# Single mutations at the interface between a minibinder and a SHOCT domain-containing protein

The starting design is a 63-residue minibinder that lays two helices against a SHOCT domain-containing protein from Chryseobacterium. All structures and binding outcomes described here are computed predictions, with no measured affinity behind them.

Target sequence: MQNIKYQIRYLNPDLLSWPAEEIDQLPDILMEDENLLHIIDGIYDEMAVLLLSTDSRMIMKGLGIDFIEVIPHEKMILIQYLKSQEILELCTEEKIFHLRETSPELAQQFCTTVSTFLSGDNPTEKNSDTGIFELLEQLGKLRESGILTNEEFTEQKKKLLEKL

Starting design: DEALRGRFHRKYMLYARPVIRAEARRTGRPLTDAEVQRRAEELFQEAWRVYRAIRAEVYGLPN

Modelled complex:
């Protein structure tokens, strides 16, 4: 119970200062043996939110309002931090979430950790054109499913190919 | 820095305003938007001081 503040101090100590009641509620939201792996804050759809990564799922919880969205790992398609736009982008089977006003460093670390659940395998080898081709394949699937428009797909494809 | 303060302020306002309104409704005295904003800014100043203090402590920064 008091362990939640200790976990926050390790994962994201900035959150010790302000949403104290919301932080105290987290043990009630997590399942008995569910482990919190990362937590960041940001703005989603004009709401201040916490975004949690656990070993089972992702949870987006509103701050000061009654909002919660649960995203199982199997529904996640892509997560990335868009440095130029300063936006965390999460693509799921159902919709795309954009989280702004995050700490850039913490958001990048969050995306790196969550991305390991999407692969399910060992990381692609460094220096690998294979890794880029795998990302291009995933972009194609997003377009086929209707999540990306043709214009969005073309822009992302160009960016990935420039890394070759 | 100012970017850090700006990001925190924007998020804090989106959090604090609904909390202030809910508290006012429980006491039977709804507040105007201006009153809510003024109260949120007051709370922000204290929250910002605490935020900086925690960061100084956690990251080992000199006083």
């Amino acid at each position: 119970m008091q362990n939640i503040k200790y976990q926050i101090r390790y994962l994201n100590p900035d959150l010790l200062s302000w949403p104290a009641e919301e932080i105290d509620q987290l043990p009630d939201i997590l399942m008995e043996d569910e482990n919190l792996l990362h937590i960041i804050d940001g703005i989603y759809d004009e709401m201040a939110v916490l975004l949690l990564s656990t070993d089972s799922r992702m949870i987006m919880k509103g701050l000061g309002i009654d909002f919660i969205e649960v995203i199982p790992h199997e529904k996640m398609i892509l997560i990335q931090y868009l440095k130029s736009q300063e936006i965390l982008e999460l693509c799921t089977e159902e919709k795309i979430f954009h989280l702004r006003e995050t700490s850039p460093e913490l958001a990048q670390q969050f995306c790196t950790t969550v991305s390991t659940f999407l692969s399910g395998d060992n990381p692609t080898e460094k220096n690998s054109d294979t890794g880029i081709f795998e990302l291009l394949e995933q972009l194609g699937k997003l377009r086929e499913s209707g999540i990306l428009t043709n214009e969005e797909f073309t822009e992302q494809k160009k960016k990935l190919l420039e890394k070759l | 820095d100012e970017a850090l303060r700006g990001r925190f302020h924007r998020k804090y306002m989106l959090y604090a305003r609904p909390v202030i309104r809910a508290e006012a409704r429980r006491t039977g005295r709804p507040l105007t938007d201006a009153e809510v904003q003024r109260r949120a800014e007051e709370l922000f100043q204290e929250a910002w001081r605490v935020y900086r203090a925690i960061r100084a402590e956690v990251y080992g920064l000199p006083n």

On the binder's first helix, Arg7, Arg10 and Lys11 gather around target Glu101, and Lys11 also forms a salt bridge with target Asp41. Binder Phe8, Tyr12 and Tyr15 meet target Trp18, while binder Leu14 and Pro18 lie against target Ile43 and Gly64, respectively. The second helix runs along the target segment from Arg9 to Ser17, combining nonpolar contacts with salt bridges. Each round makes one mutation in the parent sequence, meaning the best design up to that point.

## Round 1: Y59R

Y59R leaves predicted affinity about the same. Binder Tyr59, on the second helix, only grazes target Pro13 and Asp14, and arginine finds no lasting partner despite the nearby acid. The parent sequence keeps its tyrosine.

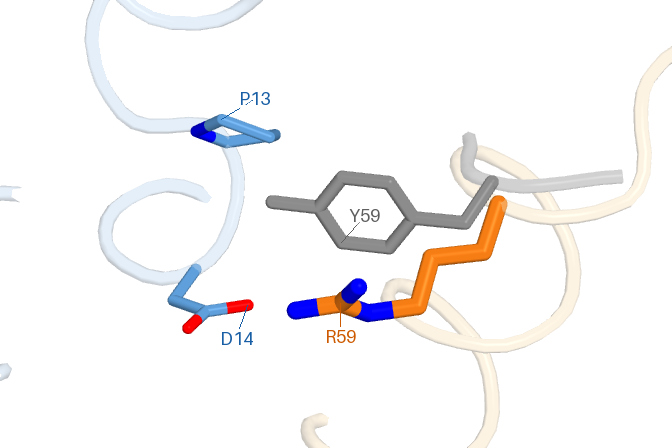
Y59R near target Pro13 and Asp14, with the old side chain in gray, the new one in orange and target residues in blue. In every panel, a dashed line is a polar contact in that particular model; the description keeps to bonds found in a majority of the models.

## Round 2: Q45L

Predicted affinity is essentially unchanged by Q45L, which is not adopted. Neither glutamine nor leucine at this second-helix position stays in contact with the target, so the added hydrophobicity presumably has no target surface to cover.

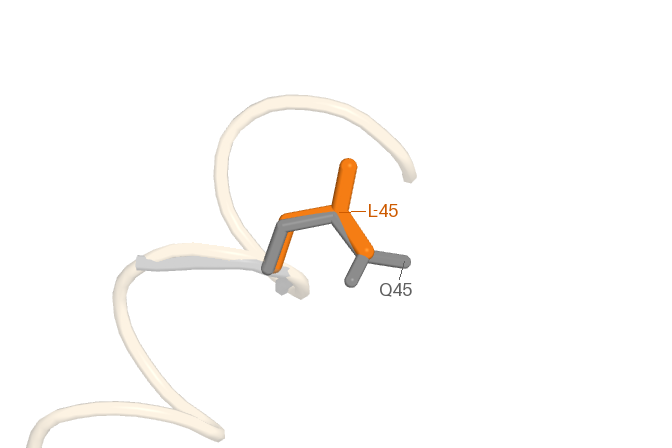
Q45L, with no target residue close enough to be drawn.

## Round 3: K11L

K11L is predicted to weaken binding greatly. In the parent sequence, Lys11 lies along target Asp41, Gly42, Ile43 and Glu101, pairing with the Asp41 carboxylate and donating a hydrogen bond to the Glu101 backbone. Leucine can make neither polar interaction, a likely cause of the loss, although the variant cannot be placed reliably on the target. Lysine stays.

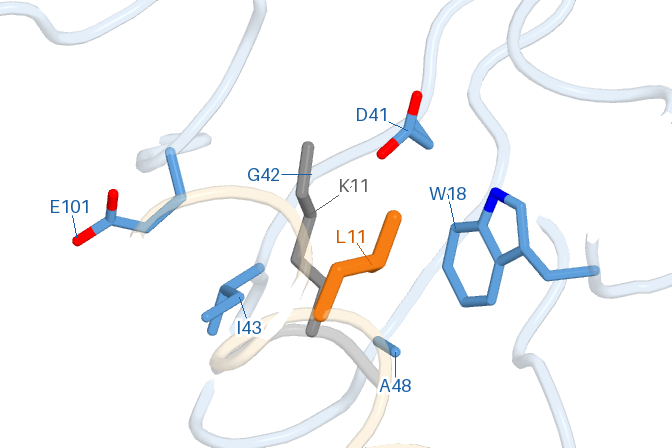
K11L, with the variant laid onto the parent's pose, among target residues including Asp41, Ile43 and Glu101.

## Round 4: R10N

With R10N, predicted affinity holds level. Binder Arg10 rests against target Glu101 and forms a salt bridge with it, whereas asparagine offers the same residue a hydrogen bond. A small neutral donor thus appears adequate here, but the parent sequence is unchanged.

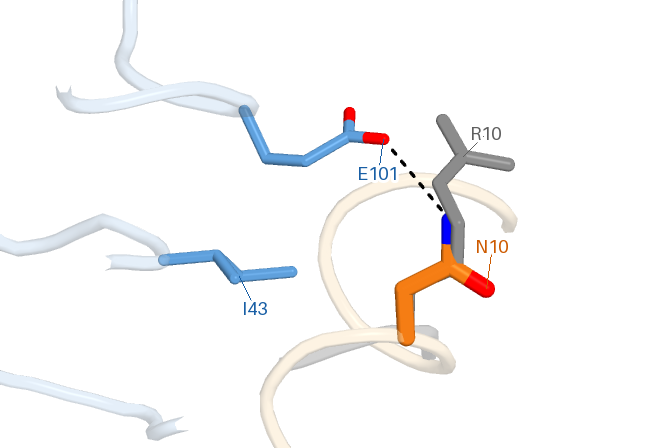
R10N beside target Ile43 and Glu101.

## Round 5: I54L

I54L makes no appreciable difference to predicted affinity and is set aside. Both isomers contact target Leu16 and Ser17 from the second helix. Elsewhere, binder Val50 and Tyr51 lose touch with target Ser17, and binder Glu57 loses its salt bridge to target Arg9, suggesting that these interactions contribute little.

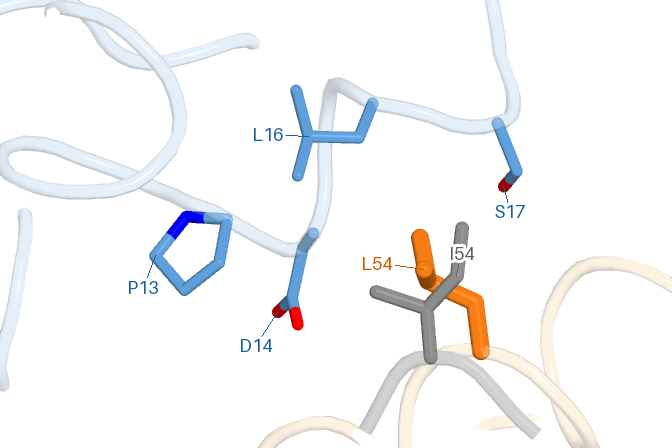
I54L with target Pro13, Asp14, Leu16 and Ser17.

## Round 6: K11A

Predicted affinity is far lower with K11A, and the mutation is discarded. Alanine has neither the reach nor the charge to link target Asp41 with the Glu101 backbone, and again no dependable bound arrangement emerges. Since a small side chain fares as poorly as leucine, the missing lysine interactions are a likelier explanation than crowding.

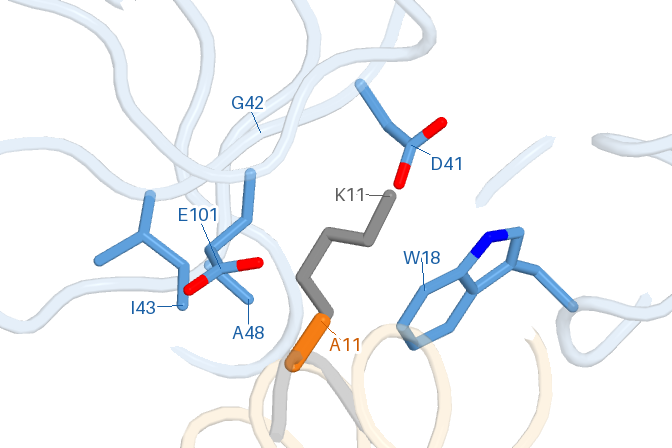
K11A among target residues including Trp18, Asp41, Ile43 and Glu101.

## Round 7: P18A

P18A is predicted to strengthen binding greatly. Binder Pro18 touches target Gly64 and Ile65, while alanine touches only Gly64. Binder Tyr51 gains contact with target Trp18, but it and binder Val50 leave target Ser17, and binder Leu14 leaves target Ala48.

These contacts do not account for so large a gain. Proline lacks the amide hydrogen needed for regular helical hydrogen bonding, whereas alanine favors helices, so the mutation may let the first helix settle into a better shape. The P18A variant becomes the parent sequence.

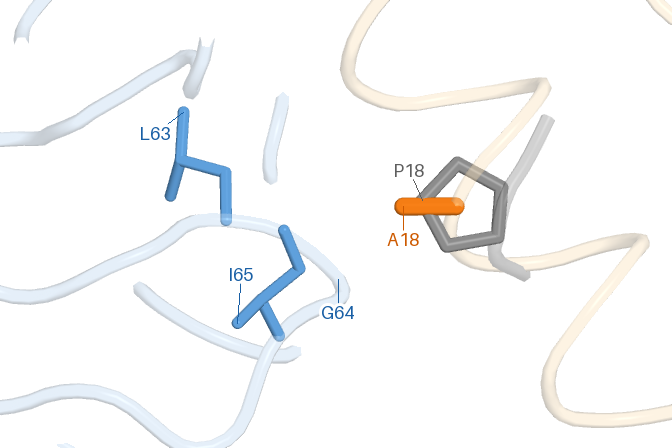
P18A next to target Leu63, Gly64 and Ile65.

## Round 8: K11N

Against the new parent sequence, K11N gives much lower predicted affinity. Asparagine preserves the hydrogen bond to the target Glu101 backbone and still touches target Trp18 and Ile43, but it loses the Asp41 salt bridge and the close fit along Asp41, Gly42 and Glu101. Other contacts also shift, yet the inability to pair charges with target Asp41 is shared with leucine and alanine and seems the best explanation. Binder Lys11 is retained.

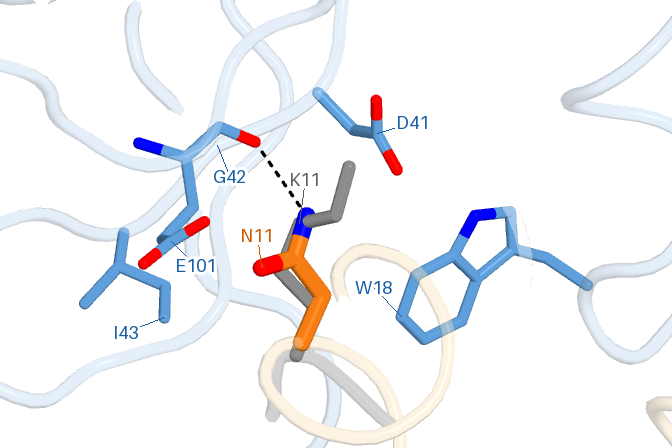
K11N with target Trp18, Asp41, Gly42, Ile43 and Glu101.

## Round 9: Y12M

Y12M lowers predicted affinity and is not carried forward. Methionine still reaches target Trp18 from the first helix, although binder Lys11 loses its own contact with that tryptophan. A flat, rigid ring probably complements the indole better than a flexible thioether does.

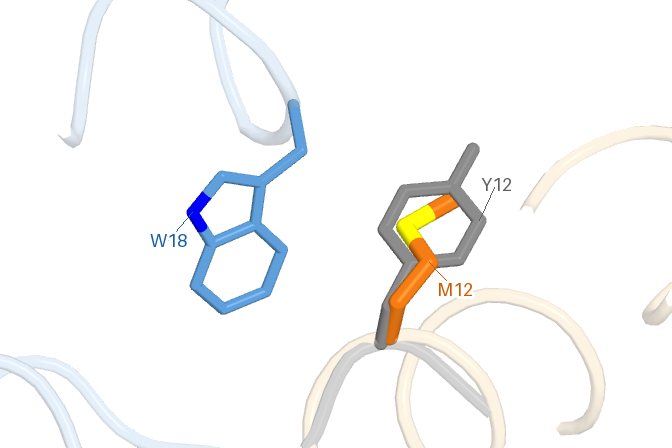
Y12M beside target Trp18, with the old binder laid onto the new pose.

## Round 10: Y51L

Predicted affinity is higher with Y51L. On the second helix, Tyr51 contacts target Asp14 and Trp18, whereas leucine contacts target Asp14 and Ser17. Binder Val50 regains target Ser17, binder Ile54 reaches target Pro13, and binder Tyr12 reaches target Pro19, although binder Ala18 parts from target Gly64. The smaller side chain may allow the helix to seat more snugly. Y51L joins P18A in the parent sequence.

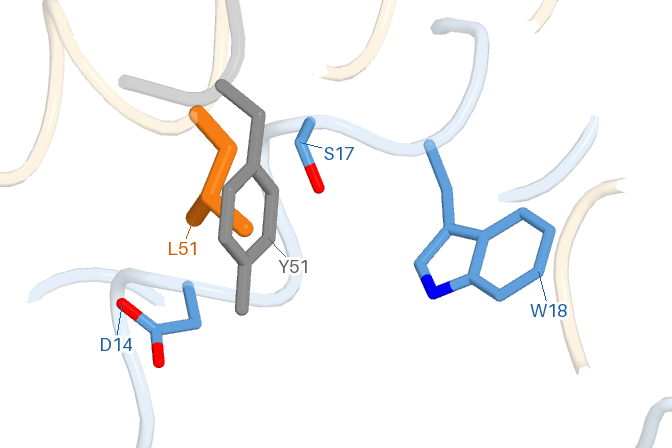
Y51L with target Asp14, Ser17 and Trp18.

## Round 11: E57D

E57D has little effect on predicted affinity. Aspartate is one methylene shorter than glutamate but maintains the salt bridge from the second helix to target Arg9, perhaps because the long arginine side chain can adjust. The parent sequence keeps Glu57.

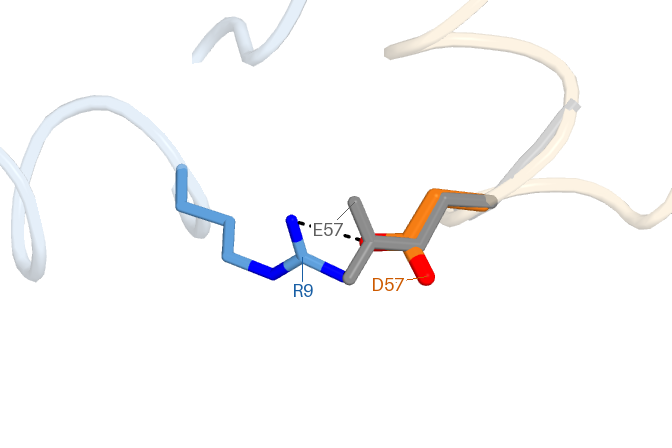
E57D opposite target Arg9.

## Round 12: R7Y

R7Y is predicted to weaken binding sharply, so arginine is kept. Binder Arg7 contacts only target Glu101, while tyrosine spreads along the target loop from Glu101 to Ser103 and hydrogen-bonds to the Ser103 backbone. Binder Tyr12 meanwhile loses target Pro19. The contacts alone do not explain the drop; one possibility is that positive charge near target Glu101 and Asp41 matters even without a defined salt bridge.

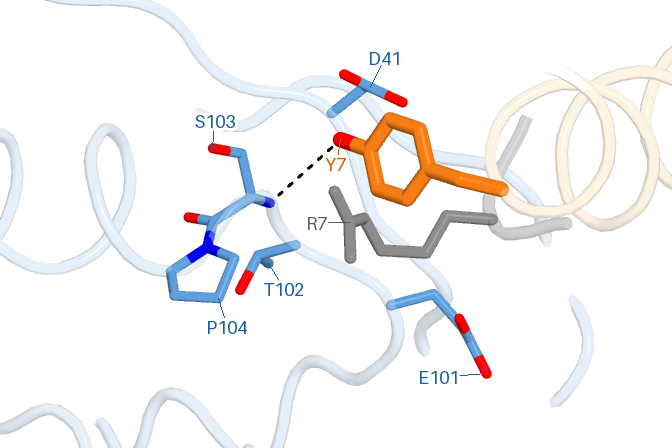
R7Y with target Asp41, Glu101, Thr102, Ser103 and Pro104.

## Round 13: L14F

Lower predicted affinity follows L14F, which is rejected. In the parent sequence, Leu14 fits against target Ile43, Glu46 and Met47, and phenylalanine keeps Ile43 and Glu46 but not Met47. Binder Ala18 regains target Gly64 as binder Tyr12 loses target Pro19, suggesting that the bulkier ring shifts the first helix.

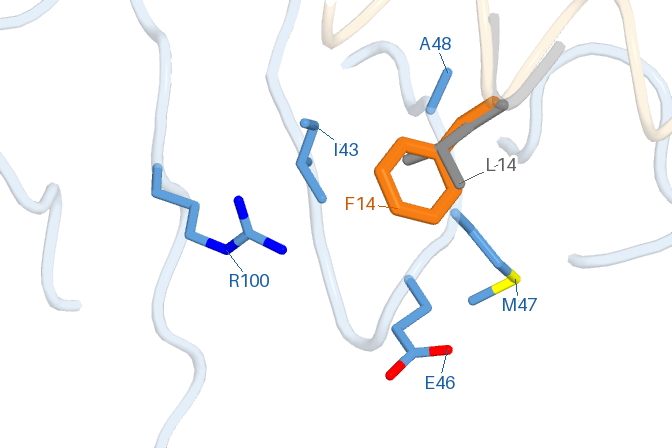
L14F among target residues including Ile43, Glu46 and Met47.

## Round 14: V58A

V58A is predicted to weaken binding. Alanine still touches target Pro13 from the second helix but offers less nonpolar surface to its ring. On the first helix, Lys11 loses target Trp18 and Tyr12 and Tyr15 lose target Pro19, while Ala18 gains target Gly64. Valine may therefore help position the whole binder, and it remains in place.

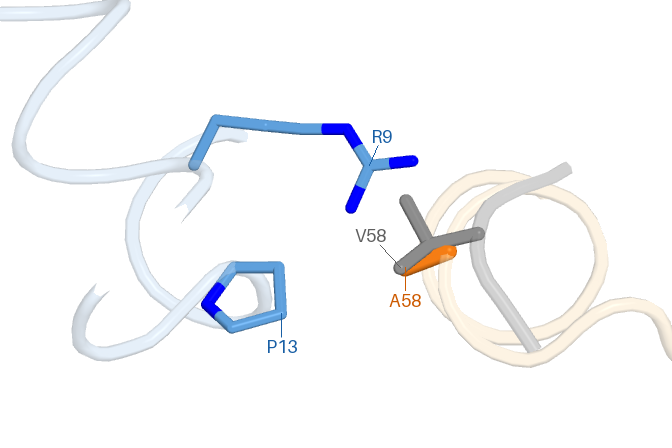
V58A near target Arg9 and Pro13.

## Round 15: Y15I

With Y15I, predicted affinity is far lower. Binder Tyr15 now spans target Trp18, Pro19, Glu22, Leu63 and Gly64. Isoleucine adds target Ala48 but gives up Glu22 and Gly64, and among other shifts binder Arg7 leaves target Glu101. A short, branched side chain apparently cannot span these loops as the aromatic ring does. The mutation is dropped.

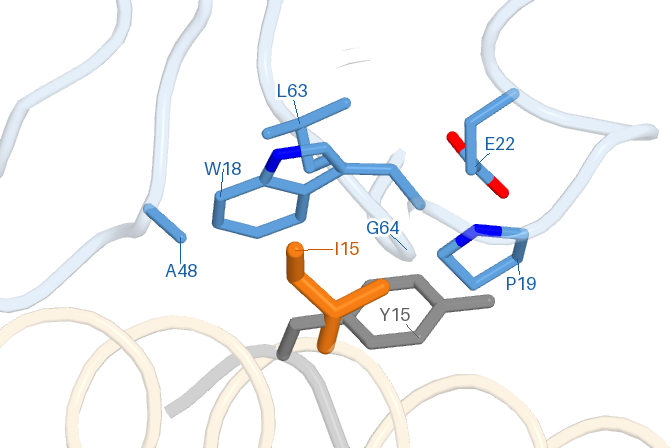
Y15I with target Trp18, Pro19, Glu22, Ala48, Leu63 and Gly64.

## Round 16: L51I

L51I gives lower predicted affinity, and the parent sequence stands. Both isomers touch target Asp14 and Ser17, so the contacts leave the difference unexplained. Leucine's advantage over both tyrosine and isoleucine suggests a preference for moderate size without branching next to the backbone.

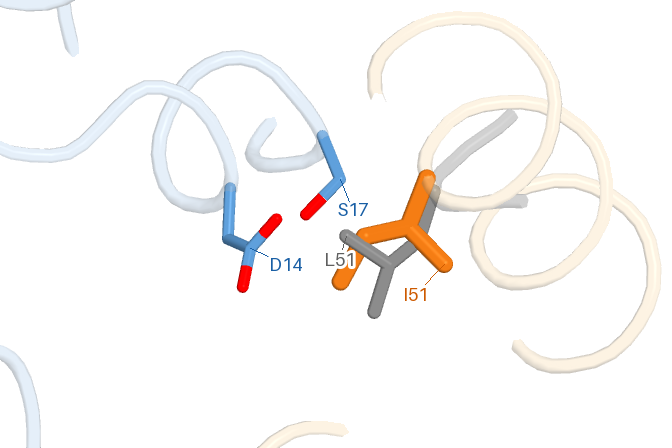
L51I beside target Asp14 and Ser17.

## Round 17: E57A

Predicted affinity stays about the same after E57A, which is not taken up. The salt bridge to target Arg9 disappears, leaving only a marginal contact. Together with the aspartate result, this implies that the ion pair adds little, as is common where water competes for both charges.

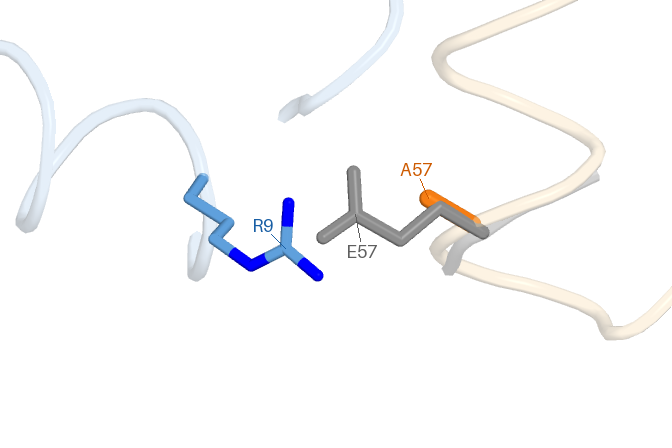
E57A opposite target Arg9.

## Round 18: R10H

R10H is predicted to weaken binding. Histidine replaces the salt bridge to target Glu101 with a hydrogen bond and also touches target Ile43. Asparagine gives up the same bridge without penalty, albeit in an earlier parent sequence, so lost charge alone is an unlikely cause. The rigid ring may instead fit awkwardly. Binder Arg10 is kept.

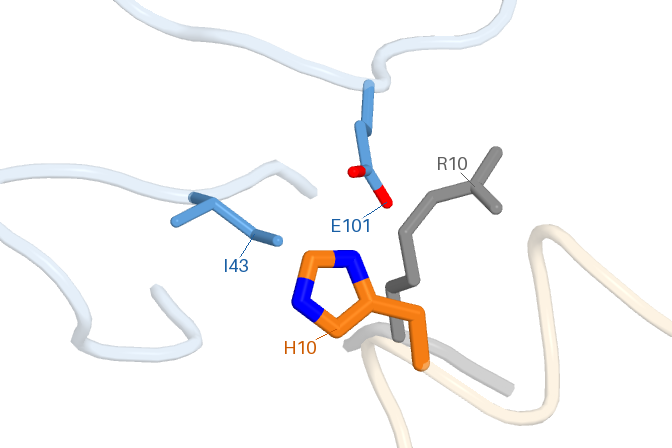
R10H with target Ile43 and Glu101.

## Round 19: M13I

M13I is neutral for predicted affinity. Neither side chain engages the target consistently from this first-helix position. Binder Arg7 picks up target Pro104 and binder Phe8 picks up target Ser17, without evident benefit, and the mutation is not retained.

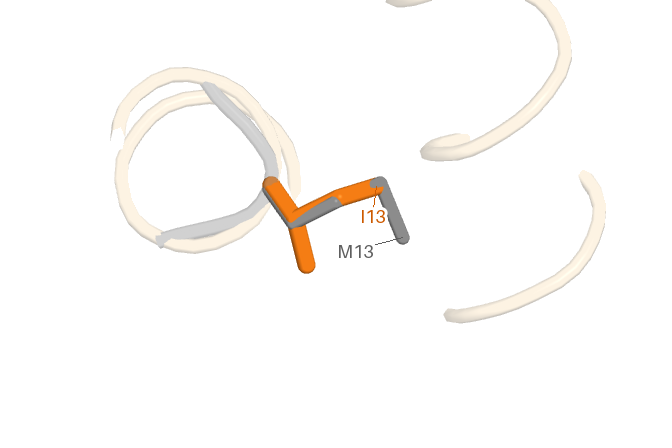
M13I, with no target residue near enough to be shown.

## The final design and what the target favors

The best design overall carries P18A and Y51L. Its predicted affinity is far higher than that of the starting design, and its interface is modelled with confidence.

Final design: DEALRGRFHRKYMLYARAVIRAEARRTGRPLTDAEVQRRAEELFQEAWRVLRAIRAEVYGLPN

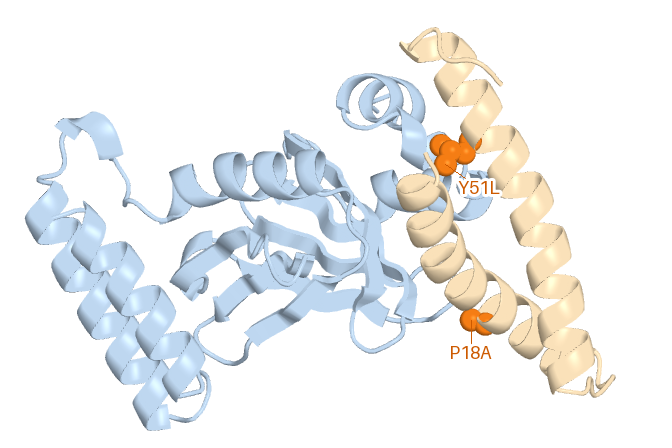
The final complex, with the target in pale blue, the binder in pale orange and the side chains changed by P18A and Y51L as orange spheres.

The predictions favor a first helix that brings positive charge to target Asp41 and Glu101 and aromatic rings to target Trp18. Binder Lys11, Arg7 and Tyr15 appear to carry the most weight, since every replacement tried greatly lowers predicted affinity. Tyrosine is also preferred to methionine at binder position 12, and leucine to phenylalanine at 14. Position 10 accepts arginine or asparagine but fares worse with histidine, and position 18 strongly favors alanine over proline, probably for the sake of helix geometry.

On the second helix, the predictions favor medium-sized aliphatic side chains facing target Pro13 to Ser17: leucine at binder position 51, isoleucine or leucine at 54, and valine rather than alanine at 58. The mutations tried at binder positions 13, 45, 57 and 59 matter little. The changes to avoid are those that remove the charge at 7 or 11, strip the rings from 12 or 15, enlarge 14, or put tyrosine or isoleucine at 51, even when the replacement makes new contacts.